Q: What makes this patch of EutQ, an ethanolamine utilization protein from Pseudomonadota, hard to bind? It mixes greasy and aromatic surface with acids, arginines and exposed backbone. A binder must bury the first without stranding the second. The starting point is an antibody Fv, numbered sequentially along each chain.
Target sequence: MSVTLYRRAEVDFTLVDPAATPDGEYALARLIGVKQSATLGGGLVKFDNCSIEWTLLYDEILVVLSGRFRLRYGEQLENTVEAGPGDVLWLPNKTRLAYEGEKAELFFAVYPGNWRTLNGYPEV
Starting VH and VL: VH: EVQLVESGGVLVKPGGSLKLSCAASGFFFPNFVMSWVRQTPEKRLEWVATILGYTLKTYYTDDVKGRFTVSRDNARNNLFLQMSHLRSEDTGIYYCSRKNPLDNITFWGRGTTLTVSS VL: DIQMTQSPTSLSVSVGETVTITCRISENVKNLVAWYQQKEGKSPQLLVYAAKNLLDGVPSRFSGSGSGTQYSLKINSLQSEDFGNYYCQHYRSYPWTFGGGTKVEIK

Folding the sequences together gives this model.
């Protein structure tokens, strides 16, 4: 196994579901997947003027790299935390949440990295 | 194993009503955007309706607005399509489709056939 | 609505040939294009999302390309299991629309 450098200028983001975010941006760059790691997944993600609802199927660490990030969470999405550059969020498995932001870019890491397979989806 | 099993498609006369169901299993249903897509006898694919997992916001193609209602039961893993004022143009195979909001990867059920004929 | 013009409508080809299916779109959809395969009697199956990304398990002889208003699906060295119908679809905005389909059949 070899150390790999992912240069930010060479990272390609893909828009995910723009029909659900017509006035904003939700985009992902998956850098570490099952081909690179037996345990972890990770990459970069952007949130701008959007609200992406999900219940985690994995543990997640987020680091805010730029912009303003907001996380709503709880069974009724009743809790809110806001984070800025350099802040770190720990998101335990099964958290019901909404990812929100204003020109936010984050690093994310997830465990297990094969959560798609474990939950009935094809891997990327 | 992921499964989507549609049911309820039958022969119905024009003007009639019918409710389609889709039973989901093998995944955490509330996380997913669910849709109905139909295939005409001419093999054209037409998006019909979409419902979001948590907010339950709905979207419809124009020609079914006011006639069709999409709904879901997250506790029982079911998606529904209530149809009324059926027309011959509604004839087709109705597929239940699951979409992951994090990547747009879709999975489709086996379909149920609706025929609207006098 | 965003119009999807898929060509050709049909192809009659032999195993081992390379085919290209094209989808011309009435406006820029920013690579938000999916390609589906439908074999006779089966439901549509996703092959490609975001114009270029192969779904896990799809053979590498399939590839997606394009940008803006024109996208293509290419099948290199077509195999007997590749016969069927192919559809492009955009998901830029509601309503989602599909191309008219391309029937790929054995010569």
């Amino acid at each position: 196994m070899s150390v790999t450098l992912y240069r930010r200028a060479e990272v390609d983001f893909t828009l995910v579901d723009p029909a659900a975010t017509p006035d904003g941006e939700y985009a992902l760059a998956r850098l570490i997947g099952v081909k690179q790691s037996a345990t972890l997944g990770g990459g970069l993600v952007k949130f701008d003027n959007c609200s992406i609802e999900w219940t985690l199927l994995y543990d997640e660490i987020l680091v805010v790299l730029s912009g303003r990030f907001r996380l709503r969470y709880g069974e009724q999405l009743e809790n809110t935390v806001e984070a800025g550059p350099g802040d770190v969020l720990w998101l335990p498995n099964k958290t019901r949440l909404a990812y929100e932001g204003e020109k936010a870019e984050l690093f994310f890491a997830v465990y297990p990295g094969n959560w798609r397979t474990l939950n009935g989806y094809p891997e990327v | 194993e992921v499964q989507l099993v549609e049911s309820g498609g039958v022969l119905v006369k024009p003007g009639g009503s019918l409710k389609l169901s889709c039973a989901a299993s093998g995944f955490f249903f509330p996380n997913f955007v669910m849709s109905w897509v139909r295939q005409t006898p001419e093999k054209r694919l037409e998006w019909v309706a979409t419902i979001l997992g948590y907010t339950l916001k709905t979207y419809y193609t124009d020609d079914v607005k006011g006639r069709f209602t999409v709904s879901r039961d997250n506790a029982r893993n079911n998606l529904f399509l209530q149809m009324s004022h059926l027309r011959s143009e509604d004839t087709g195979i109705y597929y239940c489709s699951r979409k992951n909001p994090l990547d747009n990867i879709t999975f489709w059920g086996r379909g149920t056939t609706l025929t609207v004929s006098s | 609505d965003i119009q999807m013009t898929q060509s050709p409508t049909s192809l009659s080809v032999s195993v081992g040939e390379t085919v290209t299916i094209t989808c011309r779109i009435s406006e820029n959809v920013k690579n938000l294009v999916a390609w589906y395969q439908q074999k006779e009697g089966k439901s549509p199956q996703l092959l490609v999302y975001a114009a270029k990304n192969l779904l896990d398990g799809v053979p590498s002889r399939f590839s997606g390309s394009g940008s803006g208003t024109q996208y293509s699906l290419k099948i290199n060295s077509l195999q007997s299991e590749d016969f069927g119908n192919y559809y492009c679809q955009h998901y830029r905005s509601y309503p989602w629309t599909f191309g008219g389909g391309t029937k790929v059949e054995i010569k």

A: Nothing here has been made or tested in a laboratory; structures and binding effects alike are computed. In the starting model, VH does most of the work. N31 and Y54 sit around the target's W54 and T55, F32 and N100 lie against its Y121, and K99 and D103 pair with its D17 and R116. VL adds L32 against L15 and P18, L55 against P122, and Y94 against A19.

Q: The first round is VH N31F. N31, in CDR-H1, touches the target's W54 and T55 and hydrogen-bonds to T55's backbone. Is binding to the target tightened or loosened?

A: Loosened, and by a wide margin, the model predicts. F31 moves to the target's Y121 and P122 as the whole binder shifts, and VH F28 leaves T55. A likely reason is that phenylalanine has no polar group to replace asparagine's hydrogen bond. The incumbent is unchanged.

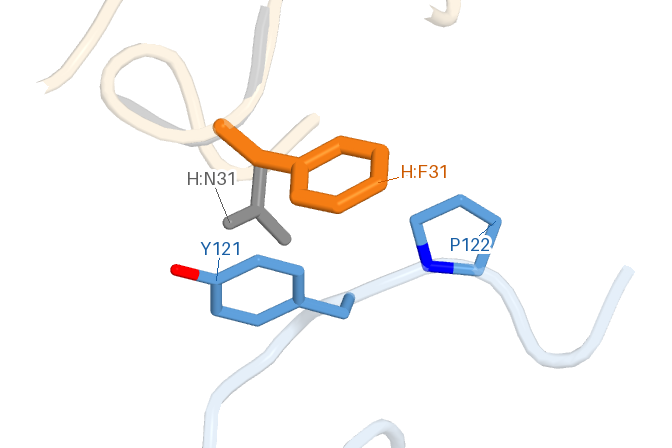
VH N31F, with the target's Y121 and P122; the old side chain is gray, the new one orange and the target's residues blue. These views use one predicted model apiece and draw its polar contacts as dashes; the text goes by what most predictions agree on, which may be fewer bonds.

Q: Next come three VH substitutions together: G26E, Y54D and D103W. G26 only grazes the target's N119; Y54 lies on E53, W54 and R96 and hydrogen-bonds to T55; D103 forms a salt bridge with R116. Would they help or hurt the interaction?

A: Hurt, badly, by prediction. The model finds no placement it trusts, so there are no new contacts to read. D54 would bring a negative charge near the target's E53, and W103 cannot form a salt bridge. Either could contribute, but the round doesn't separate them. The incumbent stays.

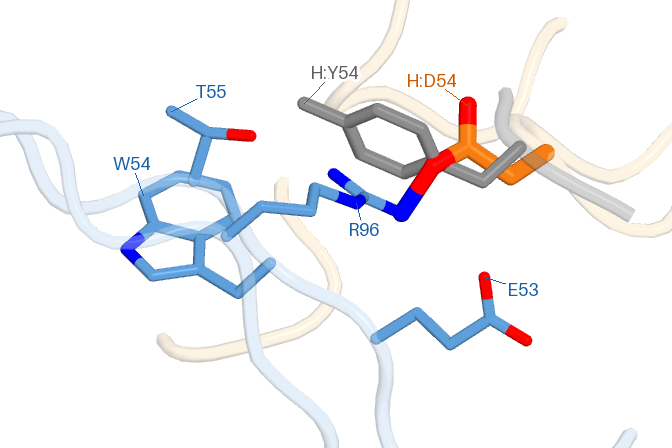
VH Y54D, with the target's E53, W54, T55 and R96.

Q: True or false: compared with the incumbent, VH N31T, N100Y and N104I together change binding very little? N31 has the contacts already described, N100 rests on the target's Y121, and N104 hydrogen-bonds to V16's backbone.

A: False; binding is predicted to deteriorate sharply. Yet T31 keeps W54 and the bond to T55's backbone, and Y100 gains a hydrogen bond to N119 while still covering Y121. I104 finds no lasting contact, and Y54 comes off E53. These contacts don't explain so large a loss. The trio is dropped.

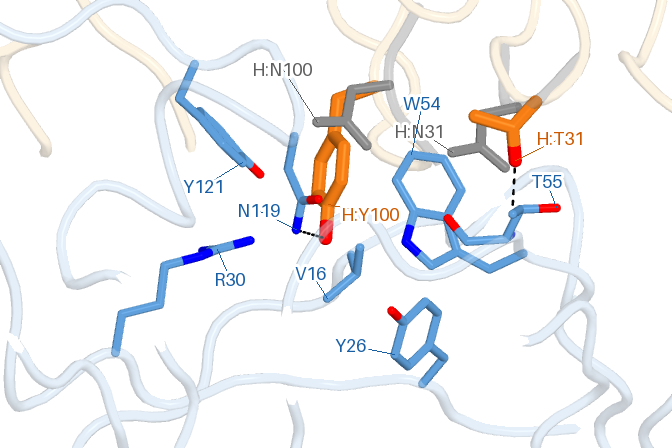
VH N100Y and N31T, with the target's V16, Y26, R30, W54, T55, N119 and Y121.

Q: Kindly tell me what to expect from VH N31D, R98I and D103V. N31 holds W54 and T55, R98 brushes the target's Y121, and D103 pairs with R116.

A: Probably much weaker binding, according to the model, which again can't place the binder reliably. Valine is uncharged, so the salt bridge to the target's R116 cannot survive. That may matter, though the three changes can't be told apart. The incumbent remains.

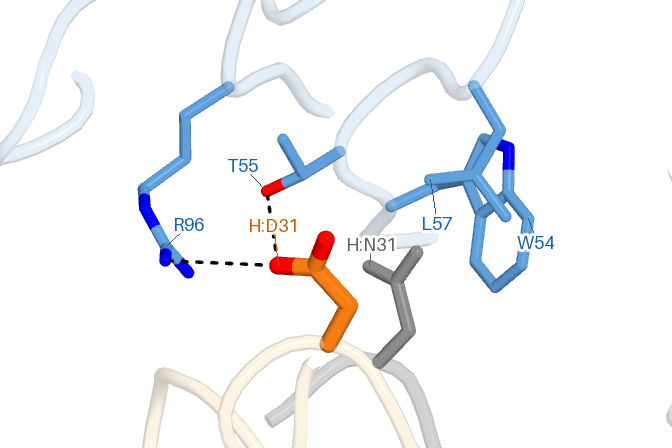
VH N31D, with the target's W54, T55, L57 and R96.

Q: Does VL N53F weaken binding? N53, in CDR-L2, has no lasting contact with the target.

A: No, predicted binding looks about the same. F53 only skims the target's T14, while VL Y49 settles on V124. A ring that buries so little probably has little to offer. It isn't carried forward.

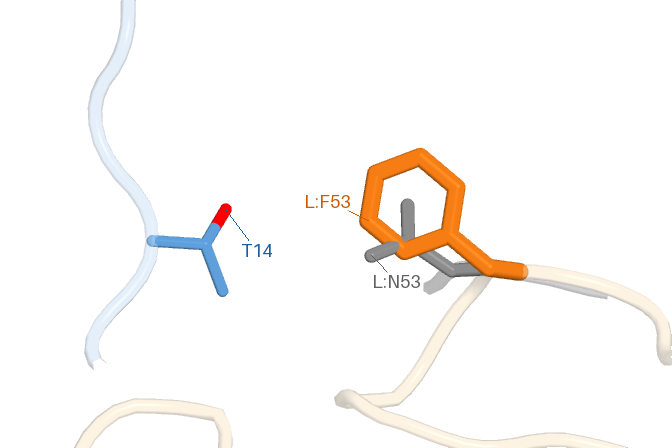
VL N53F, with the target's T14.

Q: With VH N100P, VL V33L and VL Y94F, is binding tightened or loosened? N100 rests on the target's Y121, V33 touches nothing steadily, and Y94 lies on A19.

A: Seemingly neither, by prediction. P100 loses Y121, L33 still touches nothing, and F94 stays on A19. VH N104 loses its bond to V16's backbone, while VH I105 gains V124. F94 keeps the aromatic ring, which may be what counts beside A19. The incumbent holds.

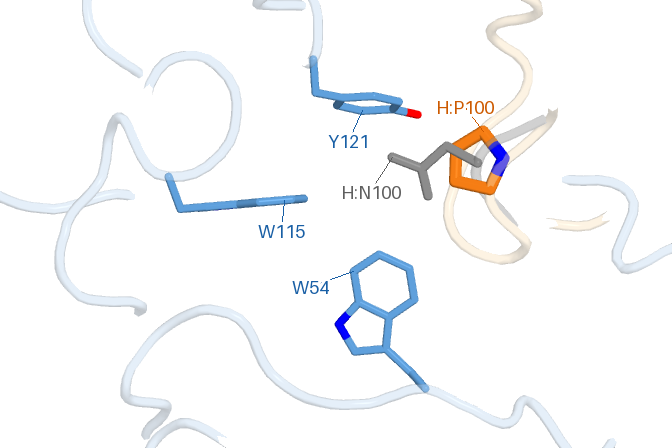
VH N100P, with the target's W54, W115 and Y121.

Q: Would VL L32W, S93K and Y94H help or hurt? L32 sits on the target's L15 and P18, S93 grazes A19, and Y94 lies on A19.

A: Hurt, the model predicts. W32 spreads over L15, V16, D17 and P18, H94 keeps A19, and K93 finds nothing steady. But the binder shifts, and VH L102 loses its backbone bond to R30 and its packing on W115. Tryptophan's bulk may force that shift, though the trio leaves this open. None is kept.

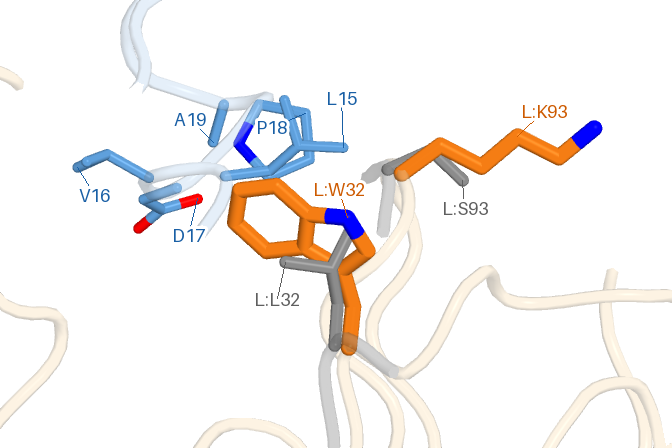
VL L32W and S93K, with the target's L15, V16, D17, P18 and A19.

Q: True or false: VH N31K, VH T55N and VL A50S together change binding very little? N31 contacts the target's W54 and T55, the binder's own T55 skims the target's E53, and A50 touches nothing steadily.

A: False; a large deterioration is predicted, with no dependable placement to inspect. Lysine is longer than asparagine and charged, which may suit the space beside W54 poorly. The round doesn't isolate it. The incumbent stands.

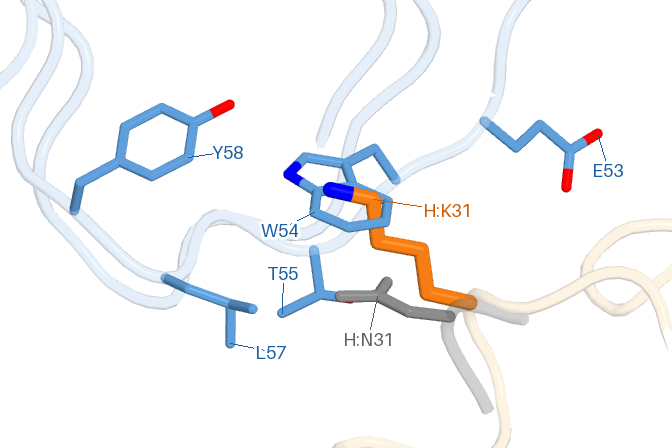
VH N31K, with the target's E53, W54, T55, L57 and Y58.

Q: What would you expect VH F28M to do to the strength of binding? F28, in CDR-H1, lies against the target's T55.

A: Probably nothing, on the model's evidence. M28 stays against T55, and VH I105 also reaches V124. Both side chains are large and nonpolar, which may be all this spot needs. F28 is retained.

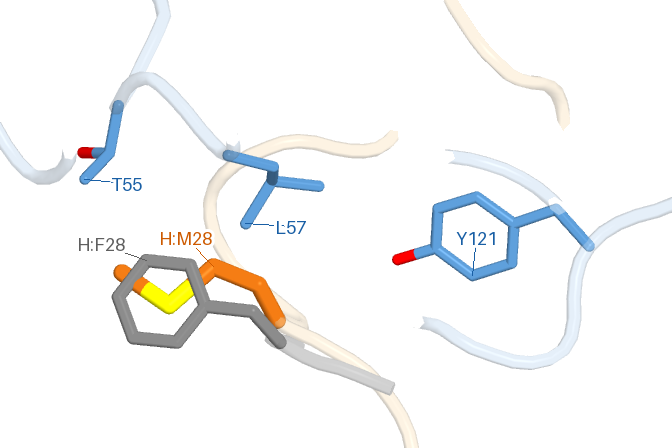
VH F28M, with the target's T55, L57 and Y121.

Q: Does VH L52Q weaken binding? L52, in CDR-H2, has no steady contact with the target.

A: No, it is predicted to strengthen it. Q52 lightly touches the target's D17 and A20, and VH I105 gains V124, though VH N104 gives up its bond to V16's backbone. A polar side chain probably sits more comfortably near the acid D17 than leucine does. Q52 joins the incumbent, and later rounds build on it.

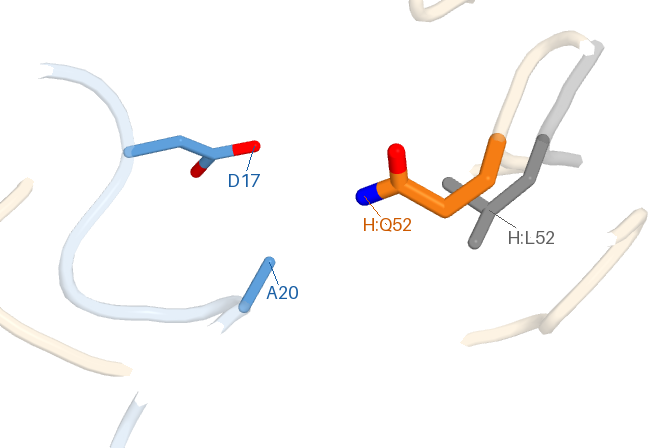
VH L52Q, with the target's D17 and A20.

Q: With VL D56H, is binding tightened or loosened? D56, in CDR-L2, grazes the target's E123.

A: Seemingly neither, by prediction. H56 lies more fully on E123, and VH N100 gains a hydrogen bond to Y121, but VH I105 leaves P122. Taking an acid away from another acid might be expected to help; here the gains and losses seem to cancel. D56 stays.

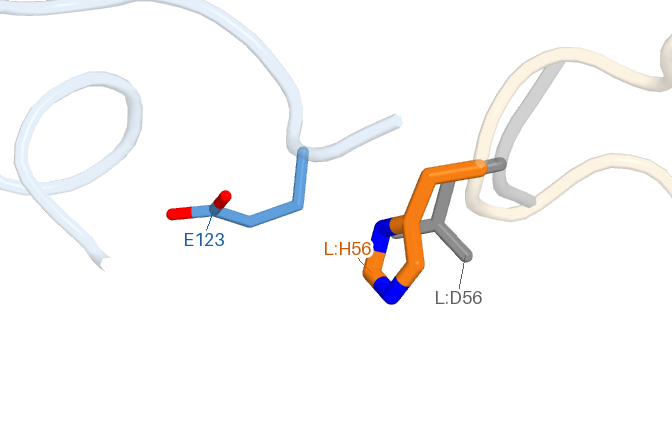
VL D56H, with the target's E123.

Q: Would VH F28S, N31G and Y59W help or hurt? F28 lies on the target's T55, N31 holds W54 and T55's backbone, and Y59 skims A20.

A: Hurt, by prediction. S28 merely brushes L57 and G31 merely brushes W54, while W59 does settle on A20. Shrinking two side chains probably costs more than one larger ring returns, though the shares are unknown. The incumbent is untouched.

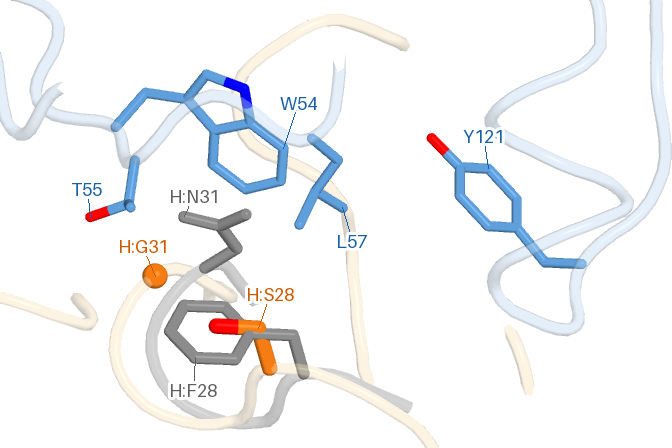
VH N31G and F28S, with the target's W54, T55, L57 and Y121.

Q: True or false: VH N104S changes binding very little? In the incumbent, N104 only grazes the target's T14, L15 and V16.

A: True, as far as the model can tell. S104 hydrogen-bonds to V16's backbone, yet predicted binding barely moves, so that bond seems to be worth little here. N104 stays.

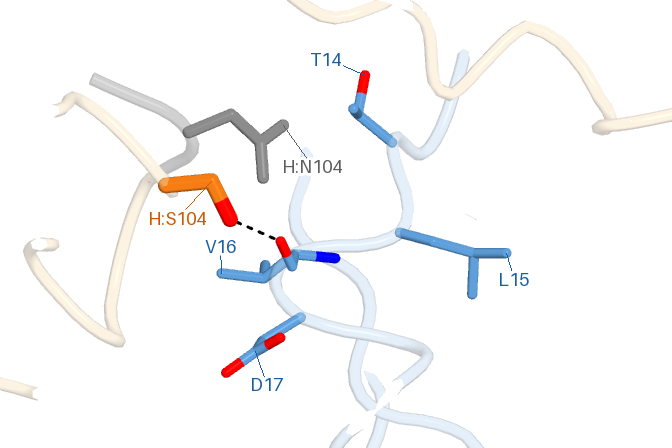
VH N104S, with the target's T14, L15, V16 and D17.

Q: What would you expect of VH N31H, with N31 still on W54 and bonded to T55's backbone?

A: Probably weaker binding, the model says. H31 keeps W54 and the backbone bond, and adds L57 and Y121. Elsewhere, VH K99 loses its salt bridge with D17 and VH P101 comes off W54. The larger ring may disturb its surroundings, so holding that bond isn't enough. N31 is kept.

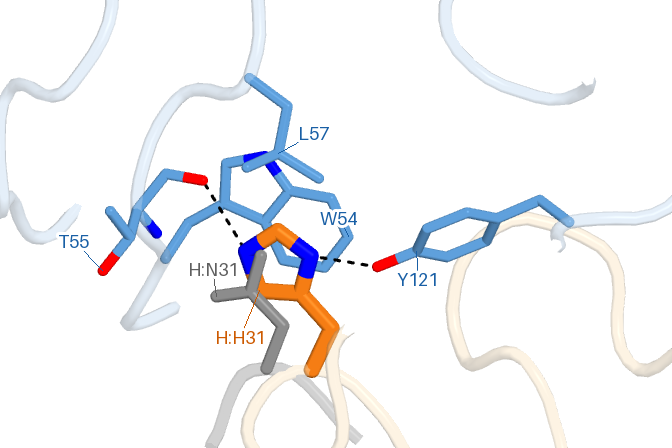
VH N31H, with the target's W54, T55, L57 and Y121.

Q: Do VH N31G, P101D and L102I weaken binding? N31 is as before, P101 lies on the target's W54, and L102 touches W54 and W115 with a backbone bond to R30.

A: Yes, greatly, by prediction. G31 hardly meets W54, D101 sits close to D17, and I102 covers L28, R30 and R116 without the backbone bond. Two negative charges side by side should repel, a plausible part of the loss. All three are set aside.

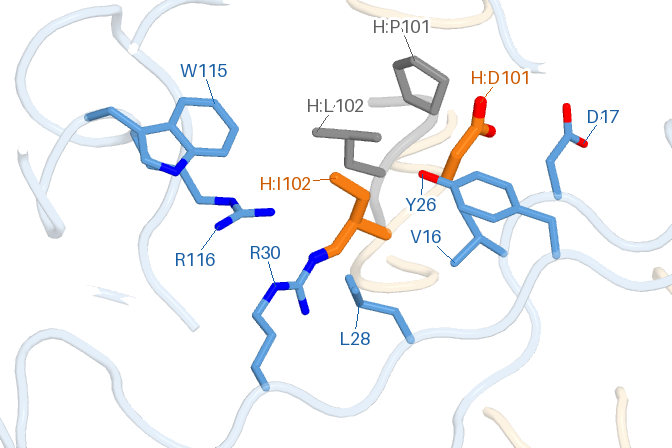
VH L102I and P101D, with the target's V16, D17, Y26, L28, R30, W115 and R116.

Q: With VH N31F, now alongside Q52, is binding tightened or loosened? N31 makes the same contacts as ever.

A: Loosened, again by a large predicted margin. F31 only grazes R116, and the binder shifts: VH F28 trades T55 for Y121, and VH F32 leaves Y121. Q52 gains a hydrogen bond to D17, which doesn't rescue the design. As before, the missing polar group is a likely cause. The incumbent keeps N31.

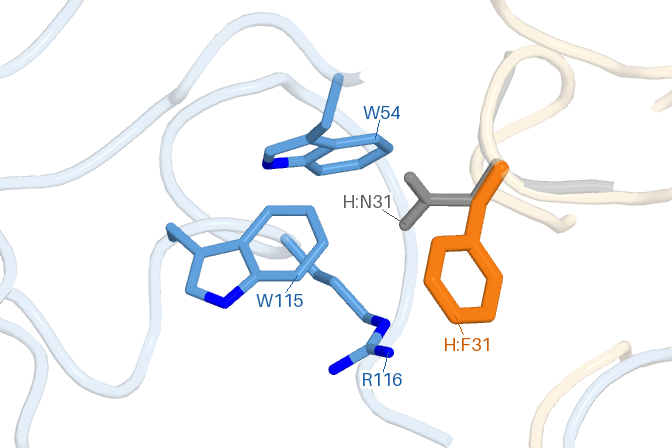
VH N31F, with the target's W54, W115 and R116.

Q: Would VH Y59S, P101L and N104G help or hurt? Y59 skims the target's A20, P101 lies on W54, and N104 grazes T14, L15 and V16.

A: Help, the model predicts. L101 covers V16 and W54 and makes a backbone hydrogen bond to Y121; S59 and G104 touch nothing steadily. The binder shifts, losing K99's salt bridge with D17 but gaining a bond from VH R98 to N119's backbone. Leucine's greasy side chain suits V16 and W54, though the trio can't be credited piecemeal. All three are carried forward.

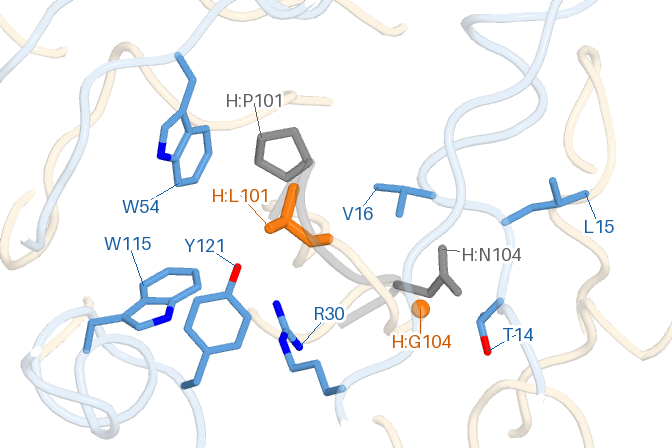
VH P101L and N104G, with the target's T14, L15, V16, R30, W54, W115 and Y121.

Q: Which design is best overall?

A: This last one, with Q52, S59, L101 and G104 in VH and an unchanged VL. It is predicted to bind far better than the start.
Final VH and VL: VH: EVQLVESGGVLVKPGGSLKLSCAASGFFFPNFVMSWVRQTPEKRLEWVATIQGYTLKTSYTDDVKGRFTVSRDNARNNLFLQMSHLRSEDTGIYYCSRKNLLDGITFWGRGTTLTVSS VL: DIQMTQSPTSLSVSVGETVTITCRISENVKNLVAWYQQKEGKSPQLLVYAAKNLLDGVPSRFSGSGSGTQYSLKINSLQSEDFGNYYCQHYRSYPWTFGGGTKVEIK

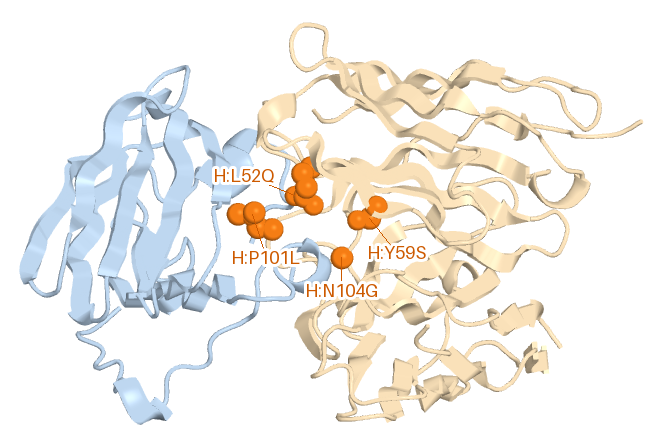
The whole final complex, target pale blue and binder pale orange, with the side chains that differ from the start as orange spheres.

Q: So what does this target want from a binder?

A: The predictions favor a compact, neutral asparagine at VH 31, beside W54 and T55's backbone. Phenylalanine and histidine each fail there alone, and threonine, aspartate, lysine and glycine appear only in losing groups. VH 28 wants a large nonpolar side chain, phenylalanine or methionine. VH Y54 is best left as the aromatic that spans E53, W54, T55 and R96; its one replacement, an acid, came in a losing trio.

Near D17, a polar glutamine at VH 52 is favored over leucine, and an acid at VH 101 looks risky. Leucine at 101 suits V16 and W54, though its benefit isn't isolated. VH 104 tolerates serine, and glycine came with a gain. VH D103 is safest left alone, since both replacements came in failing trios.

On VL, L32 on P18 and an aromatic at 94 on A19 look sound, while positions 53 and 56 seem forgiving. Above all, avoid bulk or charge at VH 31 and new acids facing E53 or D17.